The target, a TetR family transcriptional regulator from Xenorhabdus thuongxuanensis: MKQAKTAKVAIELLMYDSAKRLAQPDKPSGCMLITATMNGSKQIEEVYHNVQEKRQNYQAILLKRMQQGIDDGDIAPDAPIHAMVDFYITVINGLTIQACDGANLDRLNQVIFNAIQAWPIFNGSIAH

The starting 67-residue minibinder: SSYLFKALAYIYAMGPDEDTIEIAEQLLDALYANADKFGEEEYKAFEKMAKQYIKRSEKNIKEEENQ

Co-folded model of the target and the binder:
């Protein structure tokens, strides 16, 4: 996780950096015919578990950064940080799928821009 | 089937770091162990992308260590 002044900036950088990596010329992309022939492979099951563990750790790191934002005062103490993490992780997962479907960096960045506009909704529960 | 490409896309989004390099190496192992289940073009494309990911990721980590 890159050090940032606020949790909002941290998630912005995370999402834009993810989109840049997903848009690299050698990214996993293209039309893939889906087959079930590899179901039950020991190697595939091992990779699946390791990828899932990495994704869970990734979510935990983001949740920890959101908690730090509460501790630092840039996130409201009653902000729904678990829902915030779920939302932005969902966005990143969607960026991953769209990149595999051929979306270019400009399209991914537009999704991120719109997702960032949701931040005040989460934090607006404090702006009374 | 297509899970290997999806997994590779996930580590592109989450990395690079030592964990994502290890996952990429495991993806190559899965490819080699199941080579007969891939079309020739899919096999070559996946192998190339995974190897390039490892090489680029190792370079990026080394550059970050030198900051």
């Amino acid at each position: 996780m890159k050090q940032a002044k606020t949790a909002k900036v941290a998630i912005e950088l995370l999402m834009y950096d993810s989109a840049k990596r997903l848009a690299q010329p050698d990214k996993p992309s293209g039309c893939m015919l889906i087959t079930a022939t590899m179901n039950g492979s020991k190697q595939i099951e091992e990779v699946y578990h390791n990828v899932q563990e990495k994704r869970q750790n990734y979510q935990a790191i983001l949740l920890k950064r959101m908690q730090q934002g509460i501790d630092d005062g840039d996130i409201a103490p009653d902000a729904p940080i678990h829902a915030m993490v779920d939302f932005y992780i969902t966005v990143i997962n969607g960026l991953t799928i769209q990149a595999c479907d051929g979306a270019n960096l400009d399209r991914l960045n537009q999704v991120i821009f719109n997702a960032i506009q949701a931040w005040p909704i989460f934090n607006g529960s404090i702006a009374h | 089937s297509s899970y290997l490409f999806k997994a590779l896309a996930y580590i592109y989004a989450m990395g690079p770091d030592e964990d994502t390099i290890e996952i990429a190496e495991q993806l190559l192992d899965a490819l080699y162990a199941n080579a007969d289940k891939f079309g020739e073009e899919e096999y070559k494309a996946f192998e190339k992308m995974a190897k390039q990911y490892i090489k680029r990721s190792e370079k990026n980590i080394k550059e970050e260590e030198n900051q």

The binder's first two helices lay against a target helix bearing hydrophobic I44, V47, Y48 and V51, followed by basic K54 and R55. Helix 1 also reached target R21 and L22, and helices 1 and 3 met the target loop around D26 and P28. All structures and effects on binding here were computed, so they are plausible guesses rather than measurements.

## Design 1

K to Y at position 6 came with R to S at position 56. Binder K6 had no stable partner, while R56 hydrogen-bonded to target Q24 and paired with D26. The variant seemed, in prediction, to bind about as strongly as the starting baseline. The tyrosine bonded to target R55 and touched T96, while the serine lost contact, so gain and loss may have cancelled. Neither was kept.

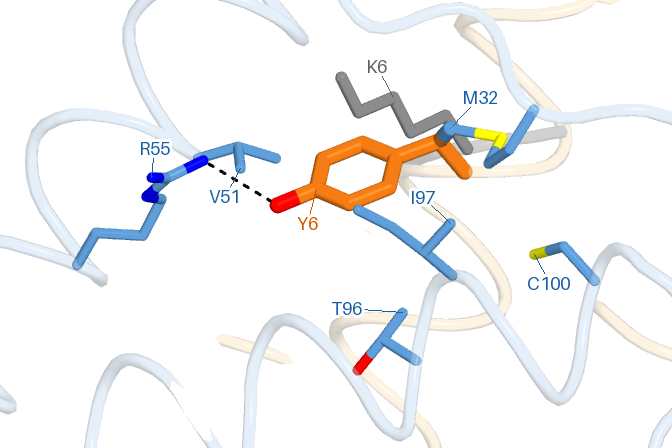
K to Y at position 6, with the old side chain gray, the new orange and target residues, including R55 and T96, blue. Throughout, dashed lines are the polar contacts of just the one model drawn; the discussion ignores those that don't recur across predictions.

## Design 2

Y to Q at position 10 removed a helix 1 ring lying against target V51 and R55. Predicted binding came out about equal to the baseline, which stood. Glutamine still touched V51 and hydrogen-bonded to R55, perhaps compensating for the ring.

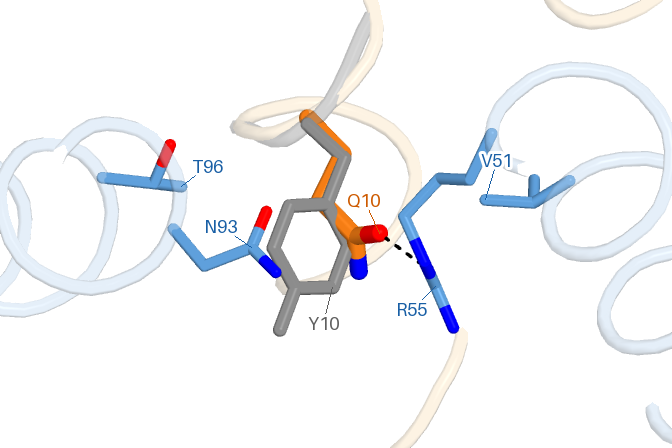
Y to Q at position 10, with target V51 and R55.

## Design 3

In helix 2, D to E at position 19 altered a salt-bridge partner of target K54, and A to R at position 33 a neighbour of target Q43. Modelling suggested poorer binding. The binder could not be placed reliably, leaving the cause unknown.

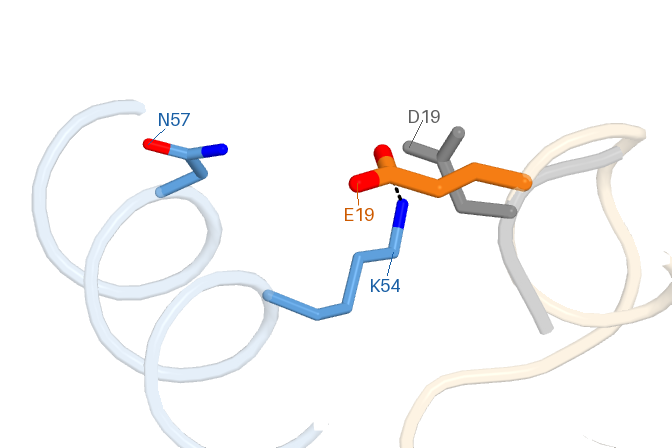
D to E at position 19, with target K54 and N57.

## Design 4

A to L at position 7 enlarged a helix 1 residue that only grazed target V47 and V51. The replacement was predicted to enhance affinity. Leucine settled against target Y48 and V51, probably filling hydrophobic space beyond alanine's reach. Despite some lost contacts with the target loop, this became the baseline.

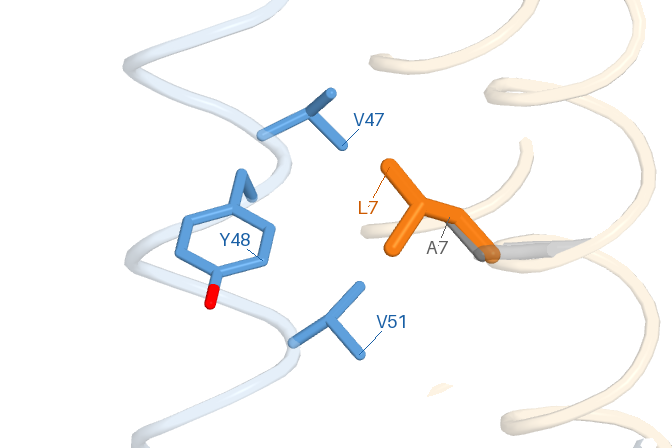
A to L at position 7, with target V47, Y48 and V51.

## Design 5

A to H at position 13 accompanied L to Y at position 27. The alanine touched target L22 and bonded through its backbone to S18 and R21; the leucine rested on target V47. The variant showed poorer predicted binding. No dependable arrangement emerged, so crowding by either larger side chain was only a guess.

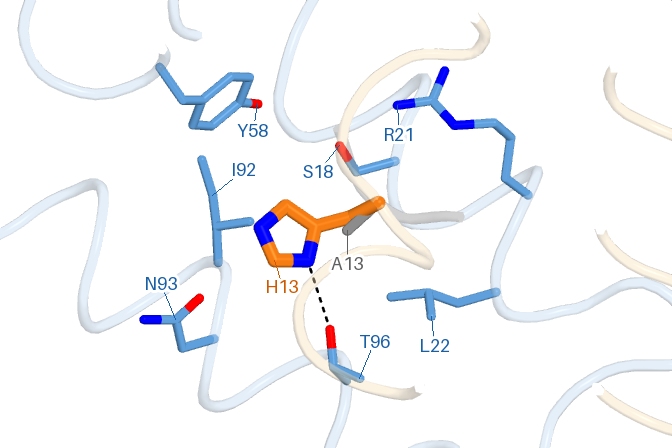
A to H at position 13, with target S18, R21 and L22.

## Design 6

F to R at position 5 replaced a helix 1 ring that brushed target C31 and C100. The modelled variant seemed to bind less strongly than the baseline. Arginine hydrogen-bonded to the C31 backbone, which in this setting may not have repaid the cost of drawing a charge out of water.

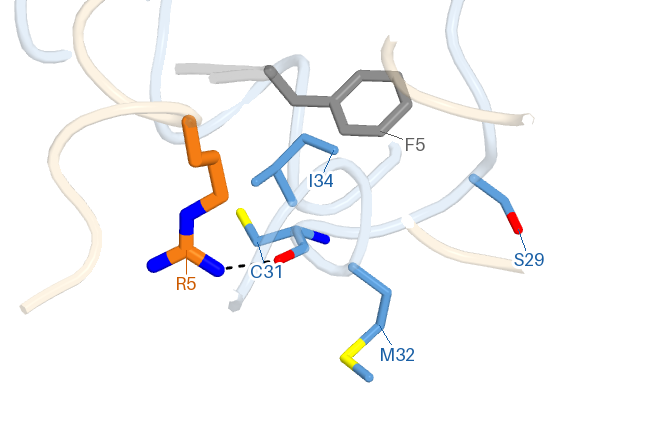
F to R at position 5, with target C31, M32 and I34.

## Design 7

A to F at position 45 put a ring at a helix 3 site with no consistent target contact. Computed binding came out far weaker than the baseline. The complex was too uncertain to show why.

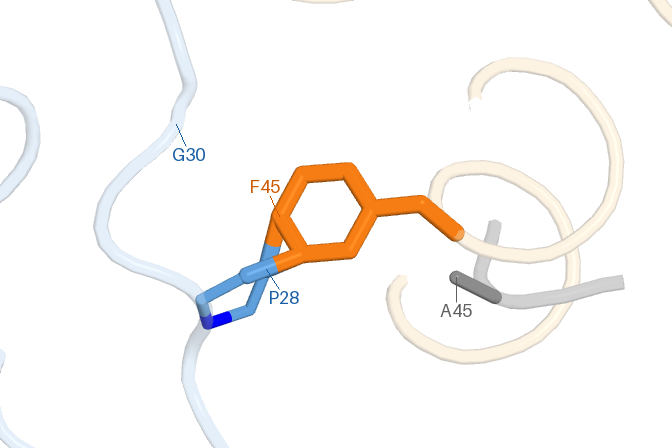
A to F at position 45, with target P28 and G30.

## Design 8

Q to Y at position 26 changed a helix 2 residue that touched target V47 and hydrogen-bonded to N50. The prediction suggested poorer binding. Tyrosine lay against both residues without the hydrogen bond, so the amide's polar pairing probably mattered more than bulk.

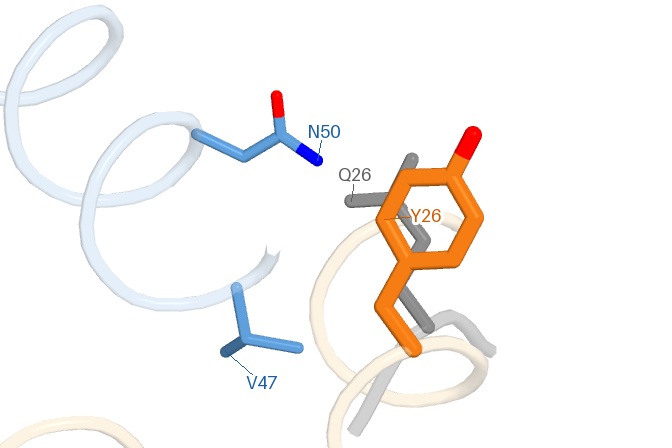
Q to Y at position 26, with target V47 and N50.

## Design 9

Y to M at position 3 joined Y to Q at position 10. Binder Y3 had covered target M38, I44 and Y48, and binder Y10 target V51, R55 and T96. The pair was predicted to reduce affinity. Methionine kept only Y48, and glutamine only V51. Glutamine's earlier neutrality cast suspicion on position 3, though the baseline had since changed.

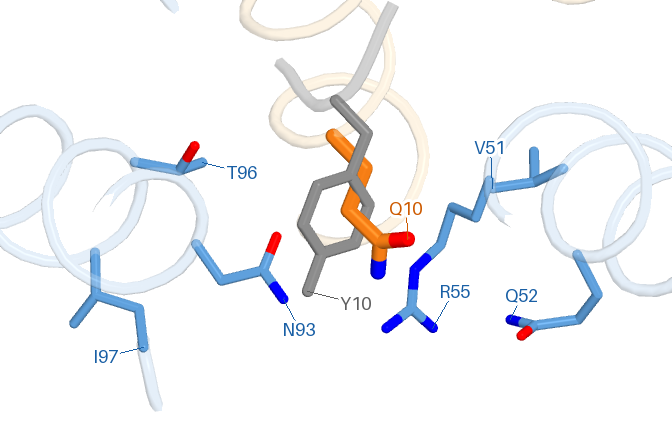
Y to Q at position 10, with target V51, R55 and T96.

## Design 10

I to L at position 61 altered a helix 3 residue away from the interface. The variant showed essentially unchanged predicted binding and was not kept. Helix 1 regained some target loop contacts, but the leucine itself stayed clear of the target, which probably explained the indifference.

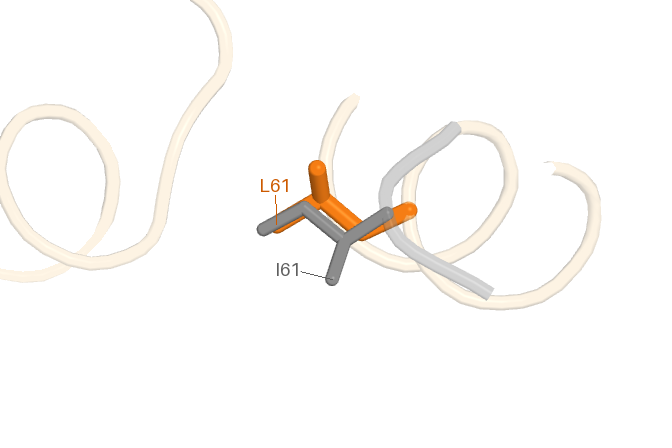
I to L at position 61, with no target residue close enough to draw.

## Design 11

I to W at position 23 enlarged a helix 2 residue seated against target N50, V51 and K54. As modelled, the variant seemed to bind less strongly than the baseline. Tryptophan also reached target V47, but binder Q26 lost its bond to N50, and binder D19 and A33 lost packing. The ring may have displaced the helix.

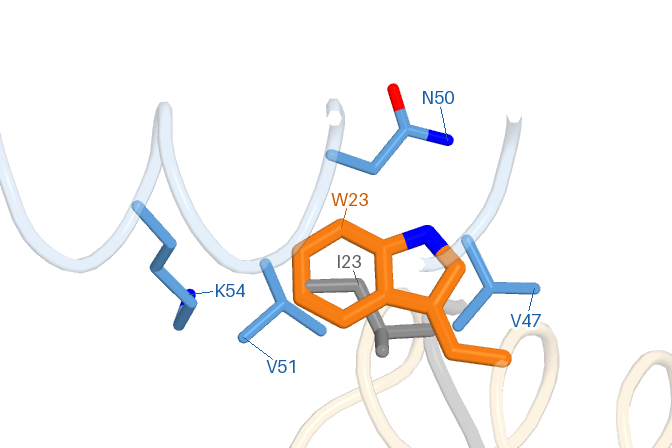
I to W at position 23, with target V47, N50, V51 and K54.

## Design 12

A to M at position 9 lengthened a helix 1 residue that scarcely reached target L22, T96 and C100. Predicted binding came out far stronger, and this became the baseline. Methionine nestled among target L22, P25, K27 and C100, its flexible, nonpolar chain apparently filling a vacant pocket. Binder Y12 also gained contact with target P25.

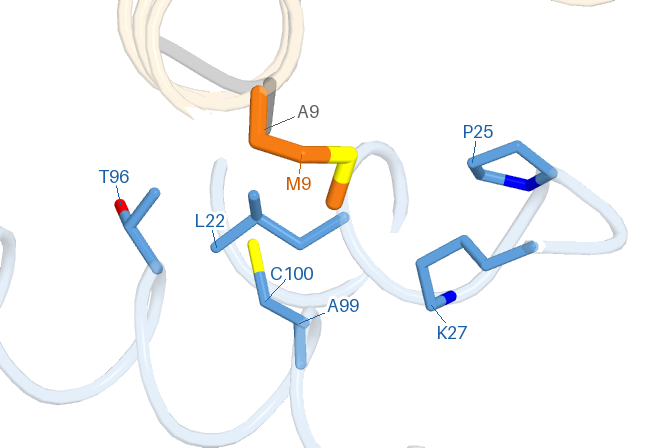
A to M at position 9, with target L22, P25, K27 and C100.

## Design 13

F to R at position 5 was combined with A to F at position 45. By now both old residues touched target P28, and binder F5 also met target C31. Modelling suggested better binding, and both were carried forward. Arginine lay along target P28 and C100, bonding to the C100 backbone, while the new phenylalanine covered target D26, K27, P28 and M32.

Each replacement had fared worse alone on the earlier baseline. Binder M9 may have changed the fit against the loop, or the two may have needed each other; no design separated these possibilities.

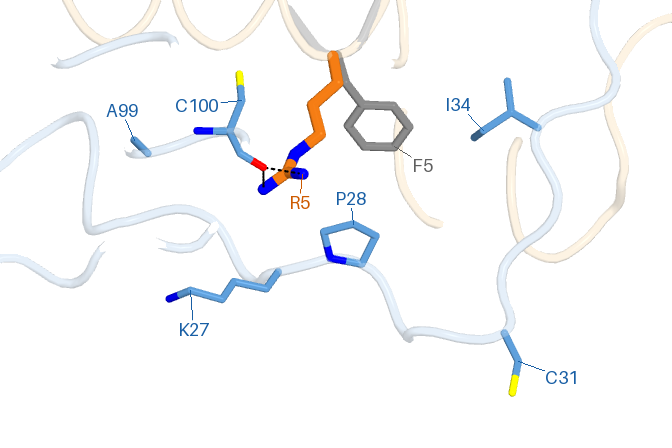
F to R at position 5, with target P28, C31 and C100.

## Design 14

L to V at position 7 came with F to Y at position 46, in helix 3. The leucine had touched target Y48 and V51, and the phenylalanine target I34. The pair was predicted to reduce affinity greatly. Valine kept those neighbours and added target V47, but tyrosine left I34, and binder R5 lost its backbone partner. Either shallower packing or an awkward hydroxyl could have been responsible.

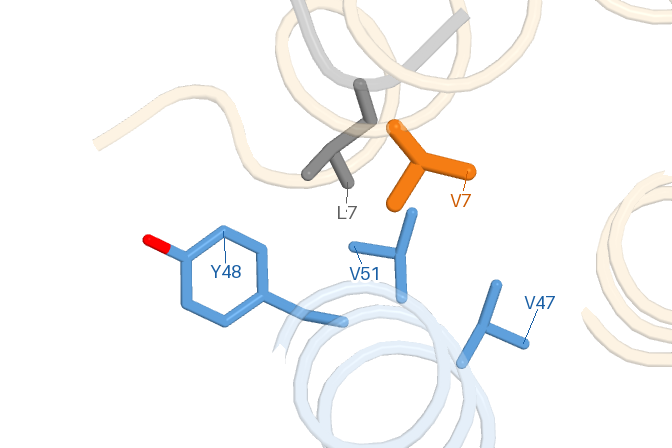
L to V at position 7, with target V47, Y48 and V51.

## Design 15

G to Y at position 15 accompanied K to N at position 48. The loop glycine's backbone bonded to target R21, and the helix 3 lysine formed a salt bridge with target D26. The variant showed far poorer predicted binding. Without a trustworthy complex, a strained turn and a lost charge pair both remained conjecture.

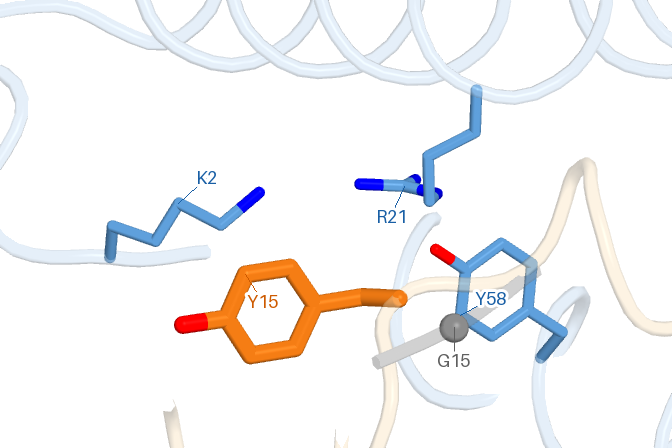
G to Y at position 15, with target R21 and Y58.

## Design 16

R to V at position 5 shortened the side chain that spanned target P28 and C100. The computed variant seemed to bind far less strongly than the baseline. Valine merely skimmed target M32, and binder G15 lost its bond to target R21. Valine probably lacked both the reach and the hydrogen-bond donor this spot now favored.

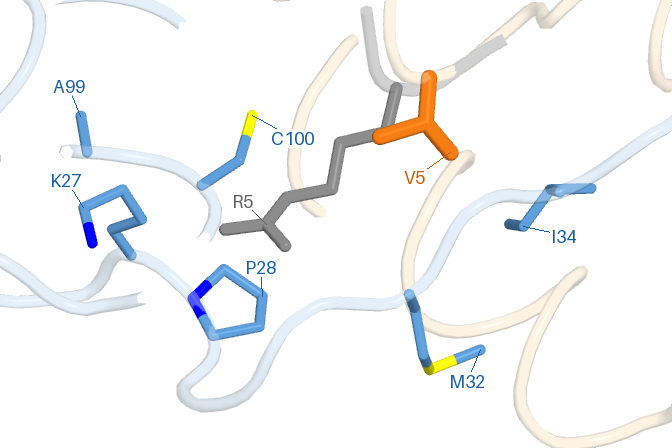
R to V at position 5, with target P28, M32 and C100.

## What the target favored

The best overall was design 13, carrying R5, L7, M9 and F45: SSYLRKLLMYIYAMGPDEDTIEIAEQLLDALYANADKFGEEEYKFFEKMAKQYIKRSEKNIKEEENQ

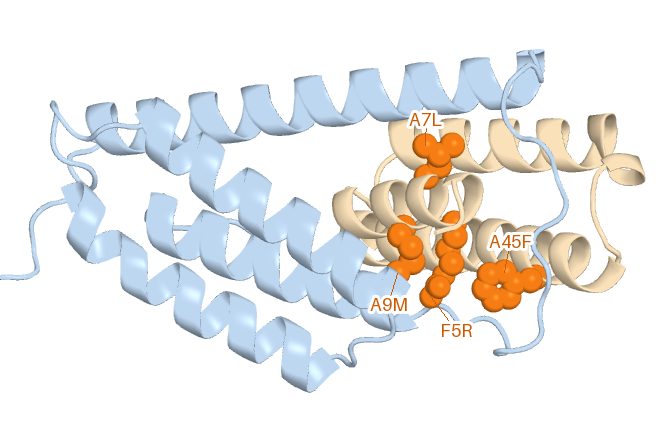
The final complex, with the target pale blue, the binder pale orange and side chains changed from the start as orange spheres.

The predictions favored a binder whose first helix filled hydrophobic gaps, most clearly with methionine at position 9 near target L22 and C100, and leucine at 7 against target Y48 and V51. With those present, arginine at 5 and phenylalanine at 45 together suited the surface around target P28. Position 10 accepted tyrosine or, in the starting context, glutamine.

On helix 2, they favored a moderately sized hydrophobe at 23 and an amide at 26 for target N50, over large rings at either. Less certainly, since the evidence came from paired replacements, they favored keeping binder Y3, A13, G15, F46 and the salt-bridging D19 and K48. The changes to avoid were shortening position 5 to valine and adding bulk where helix 2 already fitted.